# Reading an antibody interface on a DUF1659 protein

The target is a DUF1659 domain-containing protein from Bacillaceae, possibly just one domain of it: MAVMSNPYDTRLILVFYVGDDEDGNPIERSKTFSRVKPTATDEDLYQVAQALASLQTHLLVETERADRATLINIE

The starting binder is an antibody Fv: VH: QVQLQESGPGLVAPSQSLSITCTVSGFSLTKHGVNWVRQPPGKGLEWLGMIYKTGNLHYNSALKSRLSISKDNSKSQVFLKMNSLHTDDTARYYCARFGGGAFAYWGQGTTVTVSS VL: DIVLTQSPASLSASVGETVTITCRASGNINNNLAWYQQKQGKSPQLLVYYASNLADGVPSRFSGSGSGTQYSLKINSLQPDDFGSYYCQHLLSFPLTFGGGTKLEIK

Structure prediction before any mutation:
Amino acid sequence: MAVMSNPYDTRLILVFYVGDDEDGNPIERSKTFSRVKPTATDEDLYQVAQALASLQTHLLVETERADRATLINIE
Amino acid sequence: QVQLQESGPGLVAPSQSLSITCTVSGFSLTKHGVNWVRQPPGKGLEWLGMIYKTGNLHYNSALKSRLSISKDNSKSQVFLKMNSLHTDDTARYYCARFGGGAFAYWGQGTTVTVSS
Amino acid sequence: DIVLTQSPASLSASVGETVTITCRASGNINNNLAWYQQKQGKSPQLLVYYASNLADGVPSRFSGSGSGTQYSLKINSLQPDDFGSYYCQHLLSFPLTFGGGTKLEIK
Repeated sequence: MAVMSNPYDTRLILVFYVGDDEDGNPIERSKTFSRVKPTATDEDLYQVAQALASLQTHLLVETERADRATLINIE
Repeated sequence: QVQLQESGPGLVAPSQSLSITCTVSGFSLTKHGVNWVRQPPGKGLEWLGMIYKTGNLHYNSALKSRLSISKDNSKSQVFLKMNSLHTDDTARYYCARFGGGAFAYWGQGTTVTVSS
Repeated sequence: DIVLTQSPASLSASVGETVTITCRASGNINNNLAWYQQKQGKSPQLLVYYASNLADGVPSRFSGSGSGTQYSLKINSLQPDDFGSYYCQHLLSFPLTFGGGTKLEIK
């Protein structure tokens, strides 16, 4: 059996700290950017995230990459 | 009550490594990040880095090559390690936590002296 | 990195006087500024967050103000307990840098 991963969807997700709730726990807000090429490197995405965060007023606490791929039997 | 407490070695020789433990209570490390700050004698405050609740790390760029922050959520402990110590690393080391968008909670600090 | 410049570096004043300490950021920090008081031998204590909000338990004679790149901490009617060091810090982006500090001494 020969199974291959075929990436087809990549998203860049920025998580911002926006304050605390009534119980003192952090409130987060996410911004998701789709239409990212699956071949984009993690370094490129991180640099893009830093640039996008410079236009915001809240602290960027996480930069996430979400990839989806189909698993295909090529035999 | 939110509390943070640092414990460290006191005296360390140059070129060796520093390890400090921040023990927290009154909150969970799975819900809050912890920051490290140091203060050389007679000088100002210097932010060193943060470990976020997810384990994501942020470091002071000037020190990044020598710093490592980690944690054990189950023990309520955060660890600071600094390699290749120089006498300029002599300072009081604090851990601190966000509250309302600023460092509302501080430990008492632990003094580390780097000397032969 | 955003650099914070505090002035003055030191200040002498008498009990009852009003003083103002300033903090200038090298870029717009959108009110993401905190002020801390540190008495000798003690940990810093939060005074002001988001440029102008007093932390719980802070006397109303303290006030923070400013926007953009220019911020101030004002202390009305100084008390003996107010002498010590004061630091600003920005929390807009990493690194979360501090100002160089202002030492407030008895005249």

The site combines strand residues, including Tyr17, Asp20, Glu28, Val61 and Glu62, with a loop carrying Thr57 and Leu59. The binder's heavy chain meets the strands, its light chain meets the loop, and both reach Leu59.

Binder residues are marked HC (heavy) or LC (light) and numbered sequentially along each chain; unmarked residues belong to the target. Every structure and effect described here is computed, not measured. Each trial edits the working design, meaning the best so far.

## Leu59 and the strand beside it

Trial 1 combines HC F98W with LC F94Y/L96F. All three original residues pack against Leu59, and HC Phe98 also meets Tyr17. In the predictions, the combination appears to compromise binding. No reliable pose emerges, so crowding by three larger side chains is only a possible explanation.

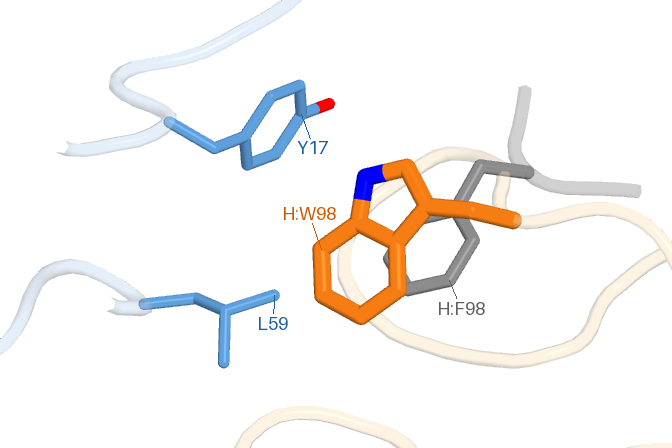
HC F98W is shown near Tyr17 and Leu59, with the old side chain gray, the new one orange and target residues blue. In every panel, a dashed line is a polar contact in that particular model; the text counts only contacts that most of the models share.

Trial 2 is HC N56T. The asparagine hydrogen-bonds to the Val61 backbone and to Glu62, against which it also packs. For this edit, the predicted binding verdict is favorable, and it enters the working design. Threonine keeps both Glu62 contacts but loses the backbone bond. The contacts do not explain the gain, though a less flexible side chain may hold its hydroxyl ready for the carboxylate.

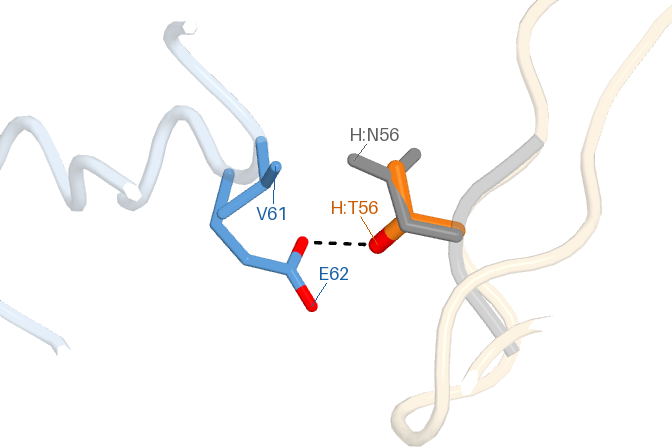
HC N56T is shown beside Val61 and Glu62.

Trial 3 joins HC T56P to LC N30Y/F94M. HC Thr56 bonds to Glu62, LC Asn30 rests on Thr57, and LC Phe94 on Leu59. In silico, affinity declines relative to the working design. All three replacements still pack, but proline cannot donate a hydrogen bond, and HC Thr54 stops packing on Glu62. A loosened hold on that glutamate is a plausible cause.

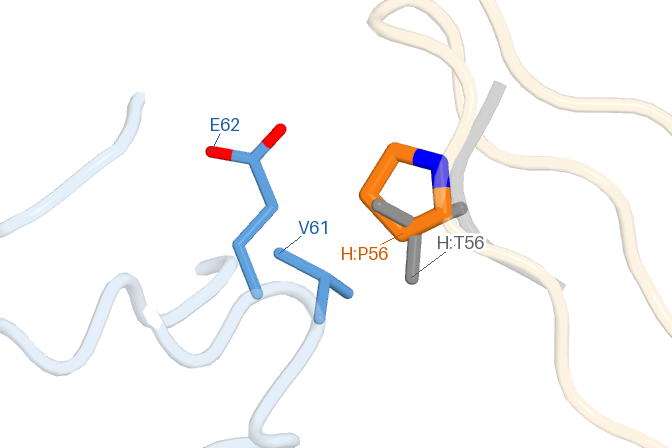
HC T56P is shown beside Val61 and Glu62.

Trial 4 makes HC Y52N with LC L91I/L96F. HC Tyr52 bonds to Glu28 and lies against Glu28, Val61 and Glu62; LC Leu91 grazes Leu59, while LC Leu96 packs on it. With these edits, much predicted affinity is lost, and the pose becomes uncertain. Asparagine probably cannot span what the ring does, but the LC edits may contribute.

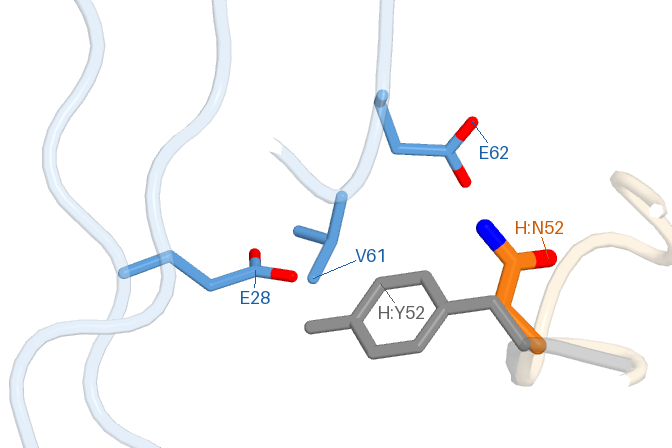
HC Y52N, laid onto the earlier design's pose, is shown with Glu28, Val61 and Glu62.

## The light chain and the Thr57 loop

Trial 5 is LC N32Q/L92I/F94V. LC Asn32 bonds to the Thr57 backbone, LC Leu92 packs on Thr57, and LC Phe94 on Leu59. In the model, the set appears to be neutral. Glutamine keeps the bond and adds packing, isoleucine still meets Thr57, and valine hardly reaches Leu59. Small gains and losses may cancel.

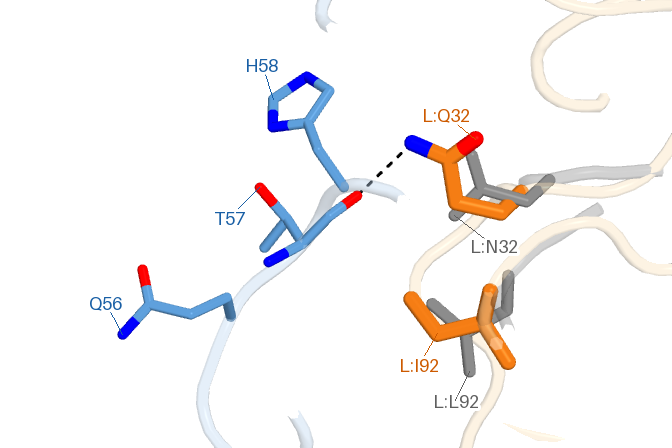
LC N32Q/L92I is shown near Gln56, Thr57 and His58.

Trial 6 pairs HC F98L with LC L92Q/S93K. In the working design, HC Phe98 packs on Leu59, LC Leu92 on Thr57, and LC Ser93 only brushes Leu59. The computed binding verdict is neutral. HC Leu98 packs on Tyr17 instead, LC Gln92 bonds to the Gln56 backbone, and LC Lys93 stays peripheral, suggesting an even exchange of contacts.

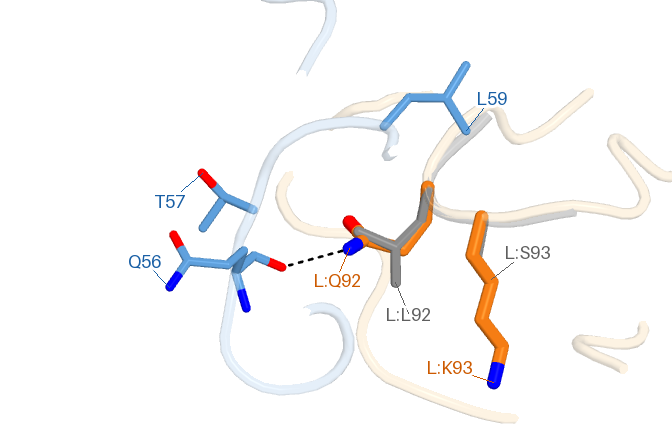
LC L92Q/S93K is shown near Gln56, Thr57 and Leu59.

Trial 7 combines HC H32I with LC L92N/S93W. HC His32 skims Gly24, Asn25 and Pro26, while the two LC residues sit as before, by Thr57 and Leu59. In silico, affinity is on par with the working design. HC Ile32 packs on Asn25, LC Trp93 on Gln50, Ala53 and Ser54, and LC Phe94 gains Val61, but LC Asn92 makes only glancing contact. More contact need not improve a prediction.

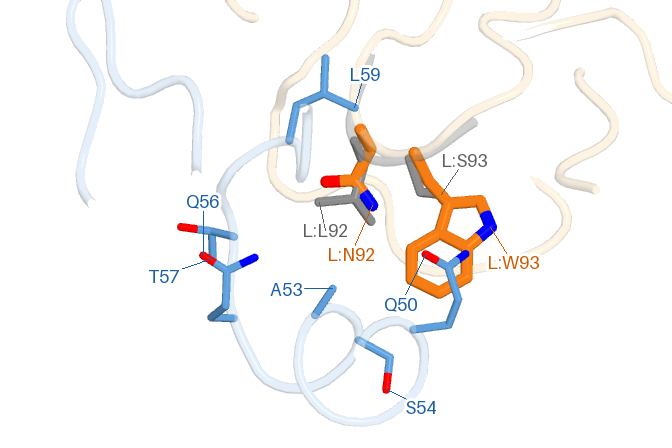
LC L92N/S93W is shown with Gln50, Ala53, Ser54, Gln56, Thr57 and Leu59.

Trial 8, LC L92V, shortens the leucine resting on Thr57. As a result, predicted affinity is neither gained nor lost. Valine only brushes the loop, so this packing probably contributes little, consistent with the other replacements here.

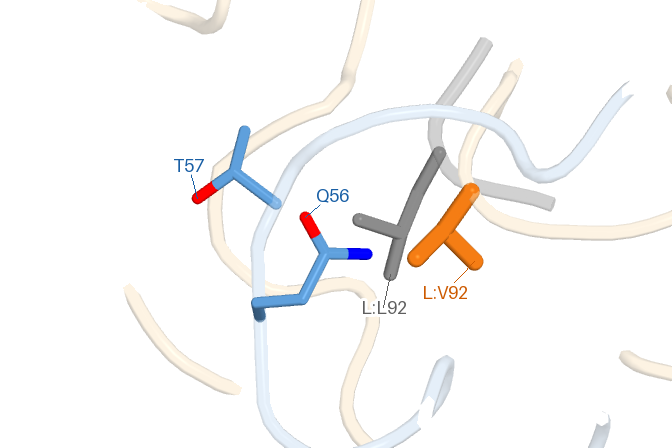
LC L92V is shown near Gln56 and Thr57.

## The acidic pair, Glu28 and Glu62

Trial 9 is HC T54A/T56K/G101P. Both threonines bond to and pack on Glu62, and the HC Gly101 backbone bonds to Tyr17. In the predictions, these edits appear to compromise binding severely, leaving no dependable pose. Two hydroxyls disappear, and proline removes a backbone NH while restricting the loop. Any of these could matter.

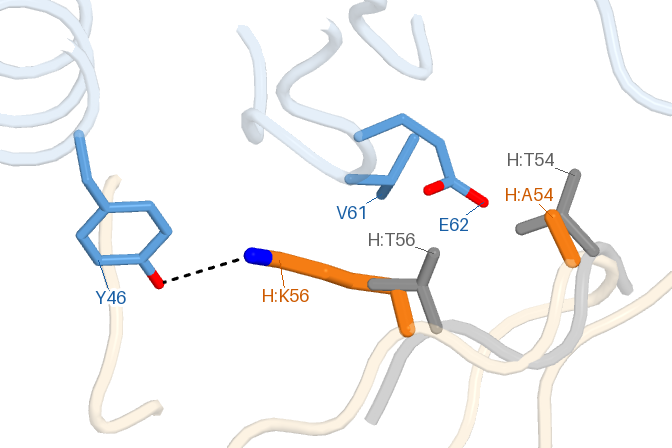
HC T54A/T56K is shown with Tyr46, Val61 and Glu62.

Trial 10 is HC Y52G/K53G/T56M. HC Tyr52 bridges both glutamates, HC Lys53 forms a salt bridge with Glu28, and HC Thr56 bonds to Glu62. The modelled binding verdict is strongly unfavorable. The binder cannot be placed with confidence, plausibly because three polar partners of the acidic pair vanish together.

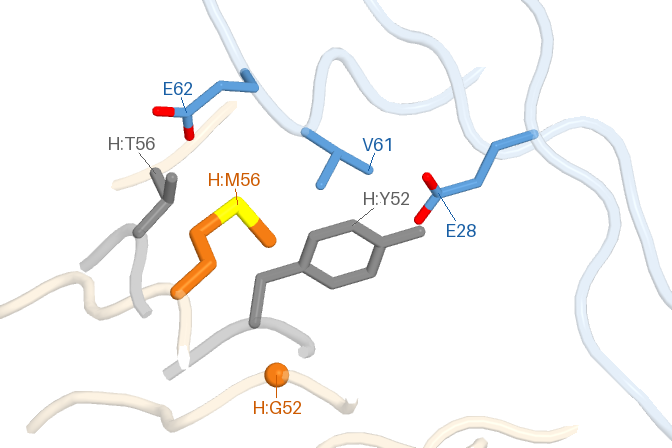
HC Y52G/T56M is shown with Glu28, Val61 and Glu62.

Trial 11 combines HC Y52K with LC L91S/F94K, replacing the tyrosine between the glutamates and two hydrophobic residues, one grazing Leu59 and one packed against it. In silico, affinity falls far below that of the working design. No convincing pose remains. Polar groups may suit Leu59 poorly, but this trial cannot separate that from losing the tyrosine.

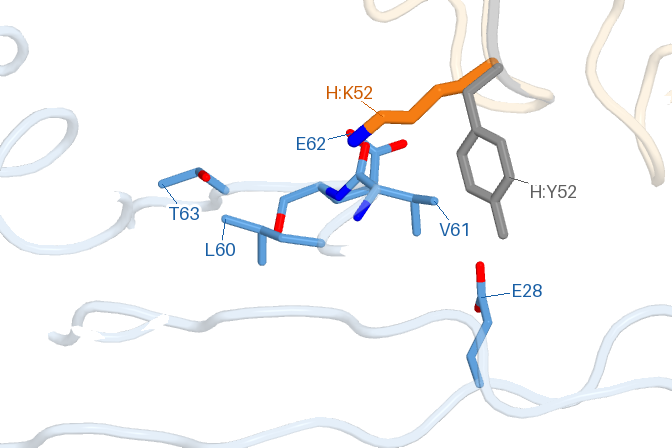
HC Y52K, laid onto the earlier design's pose, is shown with Glu28, Leu60, Val61, Glu62 and Thr63.

Trial 12 tests HC Y52K alone, removing the bond to Glu28 and the ring that lies on Glu28, Val61 and Glu62. Predicted affinity is lost by a wide margin, again without a trustworthy pose. This edit is therefore enough for a large drop. Positive charge seems an obvious match for two glutamates, yet it apparently cannot replace a rigid ring with a well-placed hydroxyl.

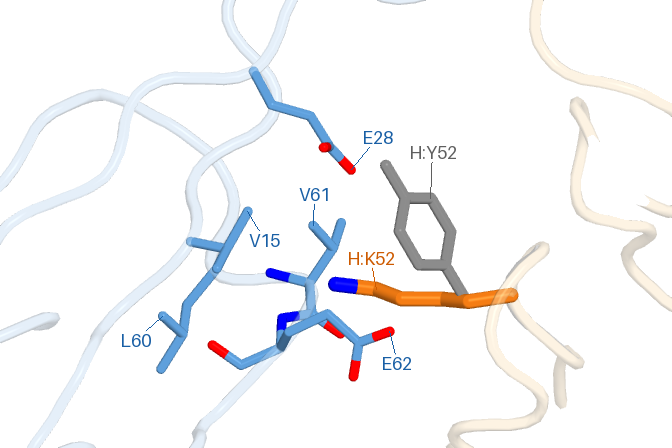
HC Y52K alone, laid onto the earlier design's pose, is shown with Val15, Glu28, Leu60, Val61 and Glu62.

## From Gly24 across to Val61

Trial 13 joins HC H32N/G100L to LC N32K. HC His32 skims Gly24 through Pro26, the HC Gly100 backbone bonds to Asp20, and LC Asn32 bonds to the Thr57 backbone. In the model, the combination appears to boost binding, and all three edits are carried forward. HC Asn32 bonds to the Gly24 backbone and packs on Pro26, which HC Tyr52 now also meets. The HC Leu100 backbone bonds to both Tyr17 and Asp20, while LC Lys32 keeps the Thr57 bond. A closer fit along these strands may explain the gain, though no edit is isolated.

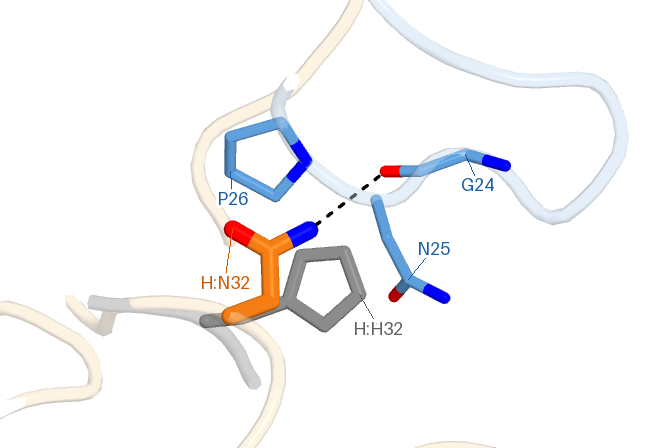
HC H32N is shown beside Gly24, Asn25 and Pro26.

Trial 14 is HC H58F, replacing a histidine that bonds to the Val61 backbone. Here the predicted binding verdict is neutral, so the histidine stays. Phenylalanine packs on Val61 instead, apparently trading a hydrogen bond for hydrophobic contact of similar worth.

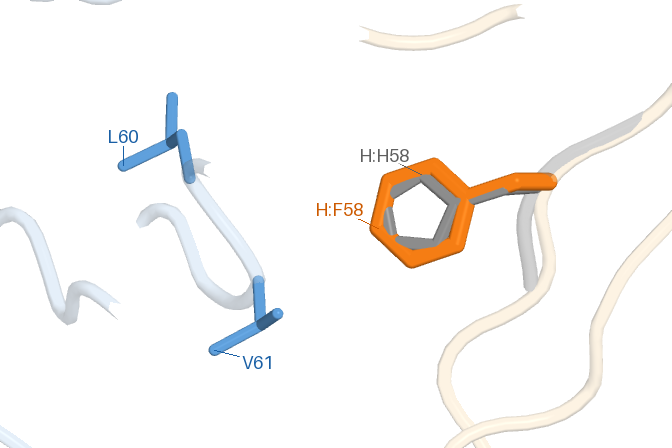
HC H58F is shown near Leu60 and Val61.

Trial 15 makes HC T56D with LC N30G/F94S, at residues that respectively bond to Glu62, pack on Thr57 and pack on Leu59. In silico, affinity declines sharply relative to the working design. Aspartate puts a negative charge beside Glu62, glycine leaves Thr57, and serine scarcely reaches Leu59. HC Asn32 and HC Tyr52 also lose Pro26, and the latter stops packing on Glu62. Repulsion and lost packing probably act together.

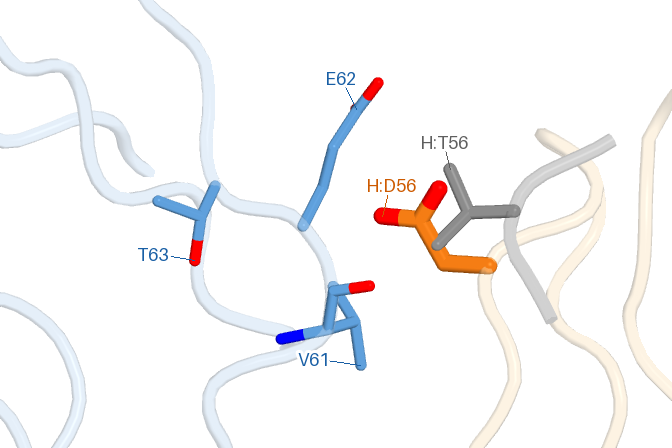
HC T56D is shown with Val61, Glu62 and Thr63.

## The third loops around Tyr17 and Leu59

Trial 16 combines HC H58F/F98M with LC L91F. HC His58 bonds to the Val61 backbone, HC Phe98 packs on Tyr17 and Leu59, and LC Leu91 grazes Leu59. With these edits, predicted affinity is gained, and all three join the working design. HC Phe58 packs on Val61, methionine keeps both partners, LC Phe91 remains marginal, and LC Leu96 loses Leu59. The contacts offer no clear explanation. Since HC H58F is neutral alone, the gain probably involves the other edits, perhaps through repacking.

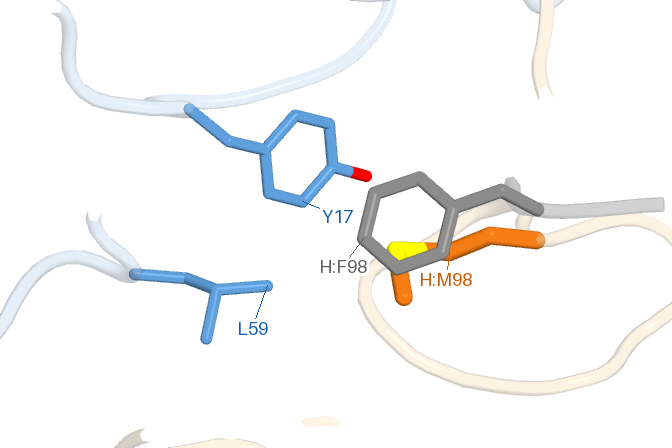
HC F98M is shown with Tyr17 and Leu59.

Trial 17 is HC A102G, at a residue with no stable target contact. In the predictions, it appears to be neutral and is not kept. Glycine makes no lasting contact either, but others shift. HC Leu100 gains packing on Gly19 and a backbone bond to Tyr17, while HC Tyr52 loses Glu62, HC Met98 loses Leu59, and HC Arg97 loses its bond to the Gly24 backbone. These shifts may offset one another.

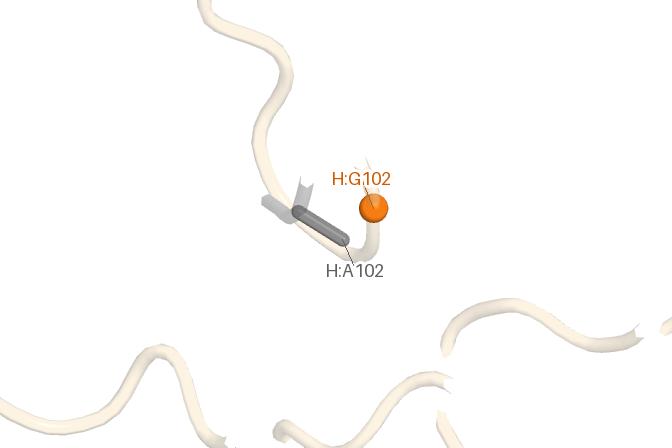
HC A102G is shown with no target residue close enough to draw.

## What the target asks of a binder

The best design comes from trial 16 and carries HC H32N/N56T/H58F/F98M/G100L and LC N32K/L91F: VH: QVQLQESGPGLVAPSQSLSITCTVSGFSLTKNGVNWVRQPPGKGLEWLGMIYKTGTLFYNSALKSRLSISKDNSKSQVFLKMNSLHTDDTARYYCARMGLGAFAYWGQGTTVTVSS VL: DIVLTQSPASLSASVGETVTITCRASGNINNKLAWYQQKQGKSPQLLVYYASNLADGVPSRFSGSGSGTQYSLKINSLQPDDFGSYYCQHFLSFPLTFGGGTKLEIK

It is predicted to bind far better than the start, with moderate confidence in the interface.

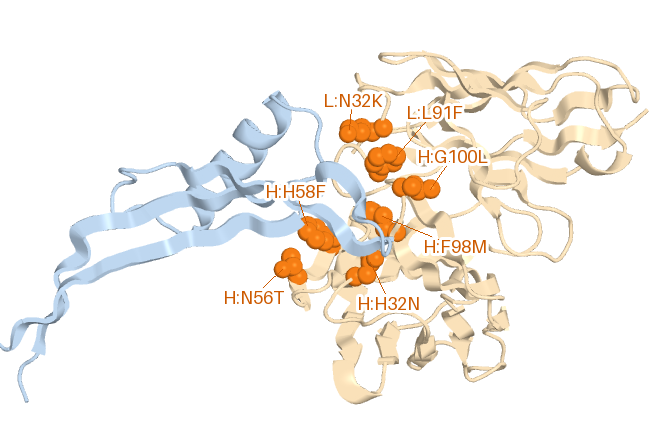
The whole final complex is shown with the target pale blue, the binder pale orange and side chains that differ from the start as orange spheres.

The predictions favor HC Tyr52 spanning Pro26, Glu28, Val61 and Glu62, the position best supported by a single edit. Around it, they favor a positive HC Lys53 for Glu28 and small hydroxyl-bearing side chains, HC Thr54 and HC Thr56, for Glu62.

With less certainty, they favor a compact amide at HC 32 near Gly24, backbone hydrogen bonds from HC 100 and 101 to Asp20 and Tyr17, and hydrophobic cover for Leu59 from HC Met98 and LC Phe94. LC 32 suits a hydrogen-bond donor for the Thr57 loop; in the best design its lysine bonds to His58. HC 58 accepts histidine or phenylalanine, and LC 92 and 93 tolerate variety.

The predictions argue against replacing HC Tyr52, even with a positive charge. On evidence from combined edits only, they also disfavor an acid or proline at HC 56, proline at HC 101, and enlarging several side chains around Leu59 at once.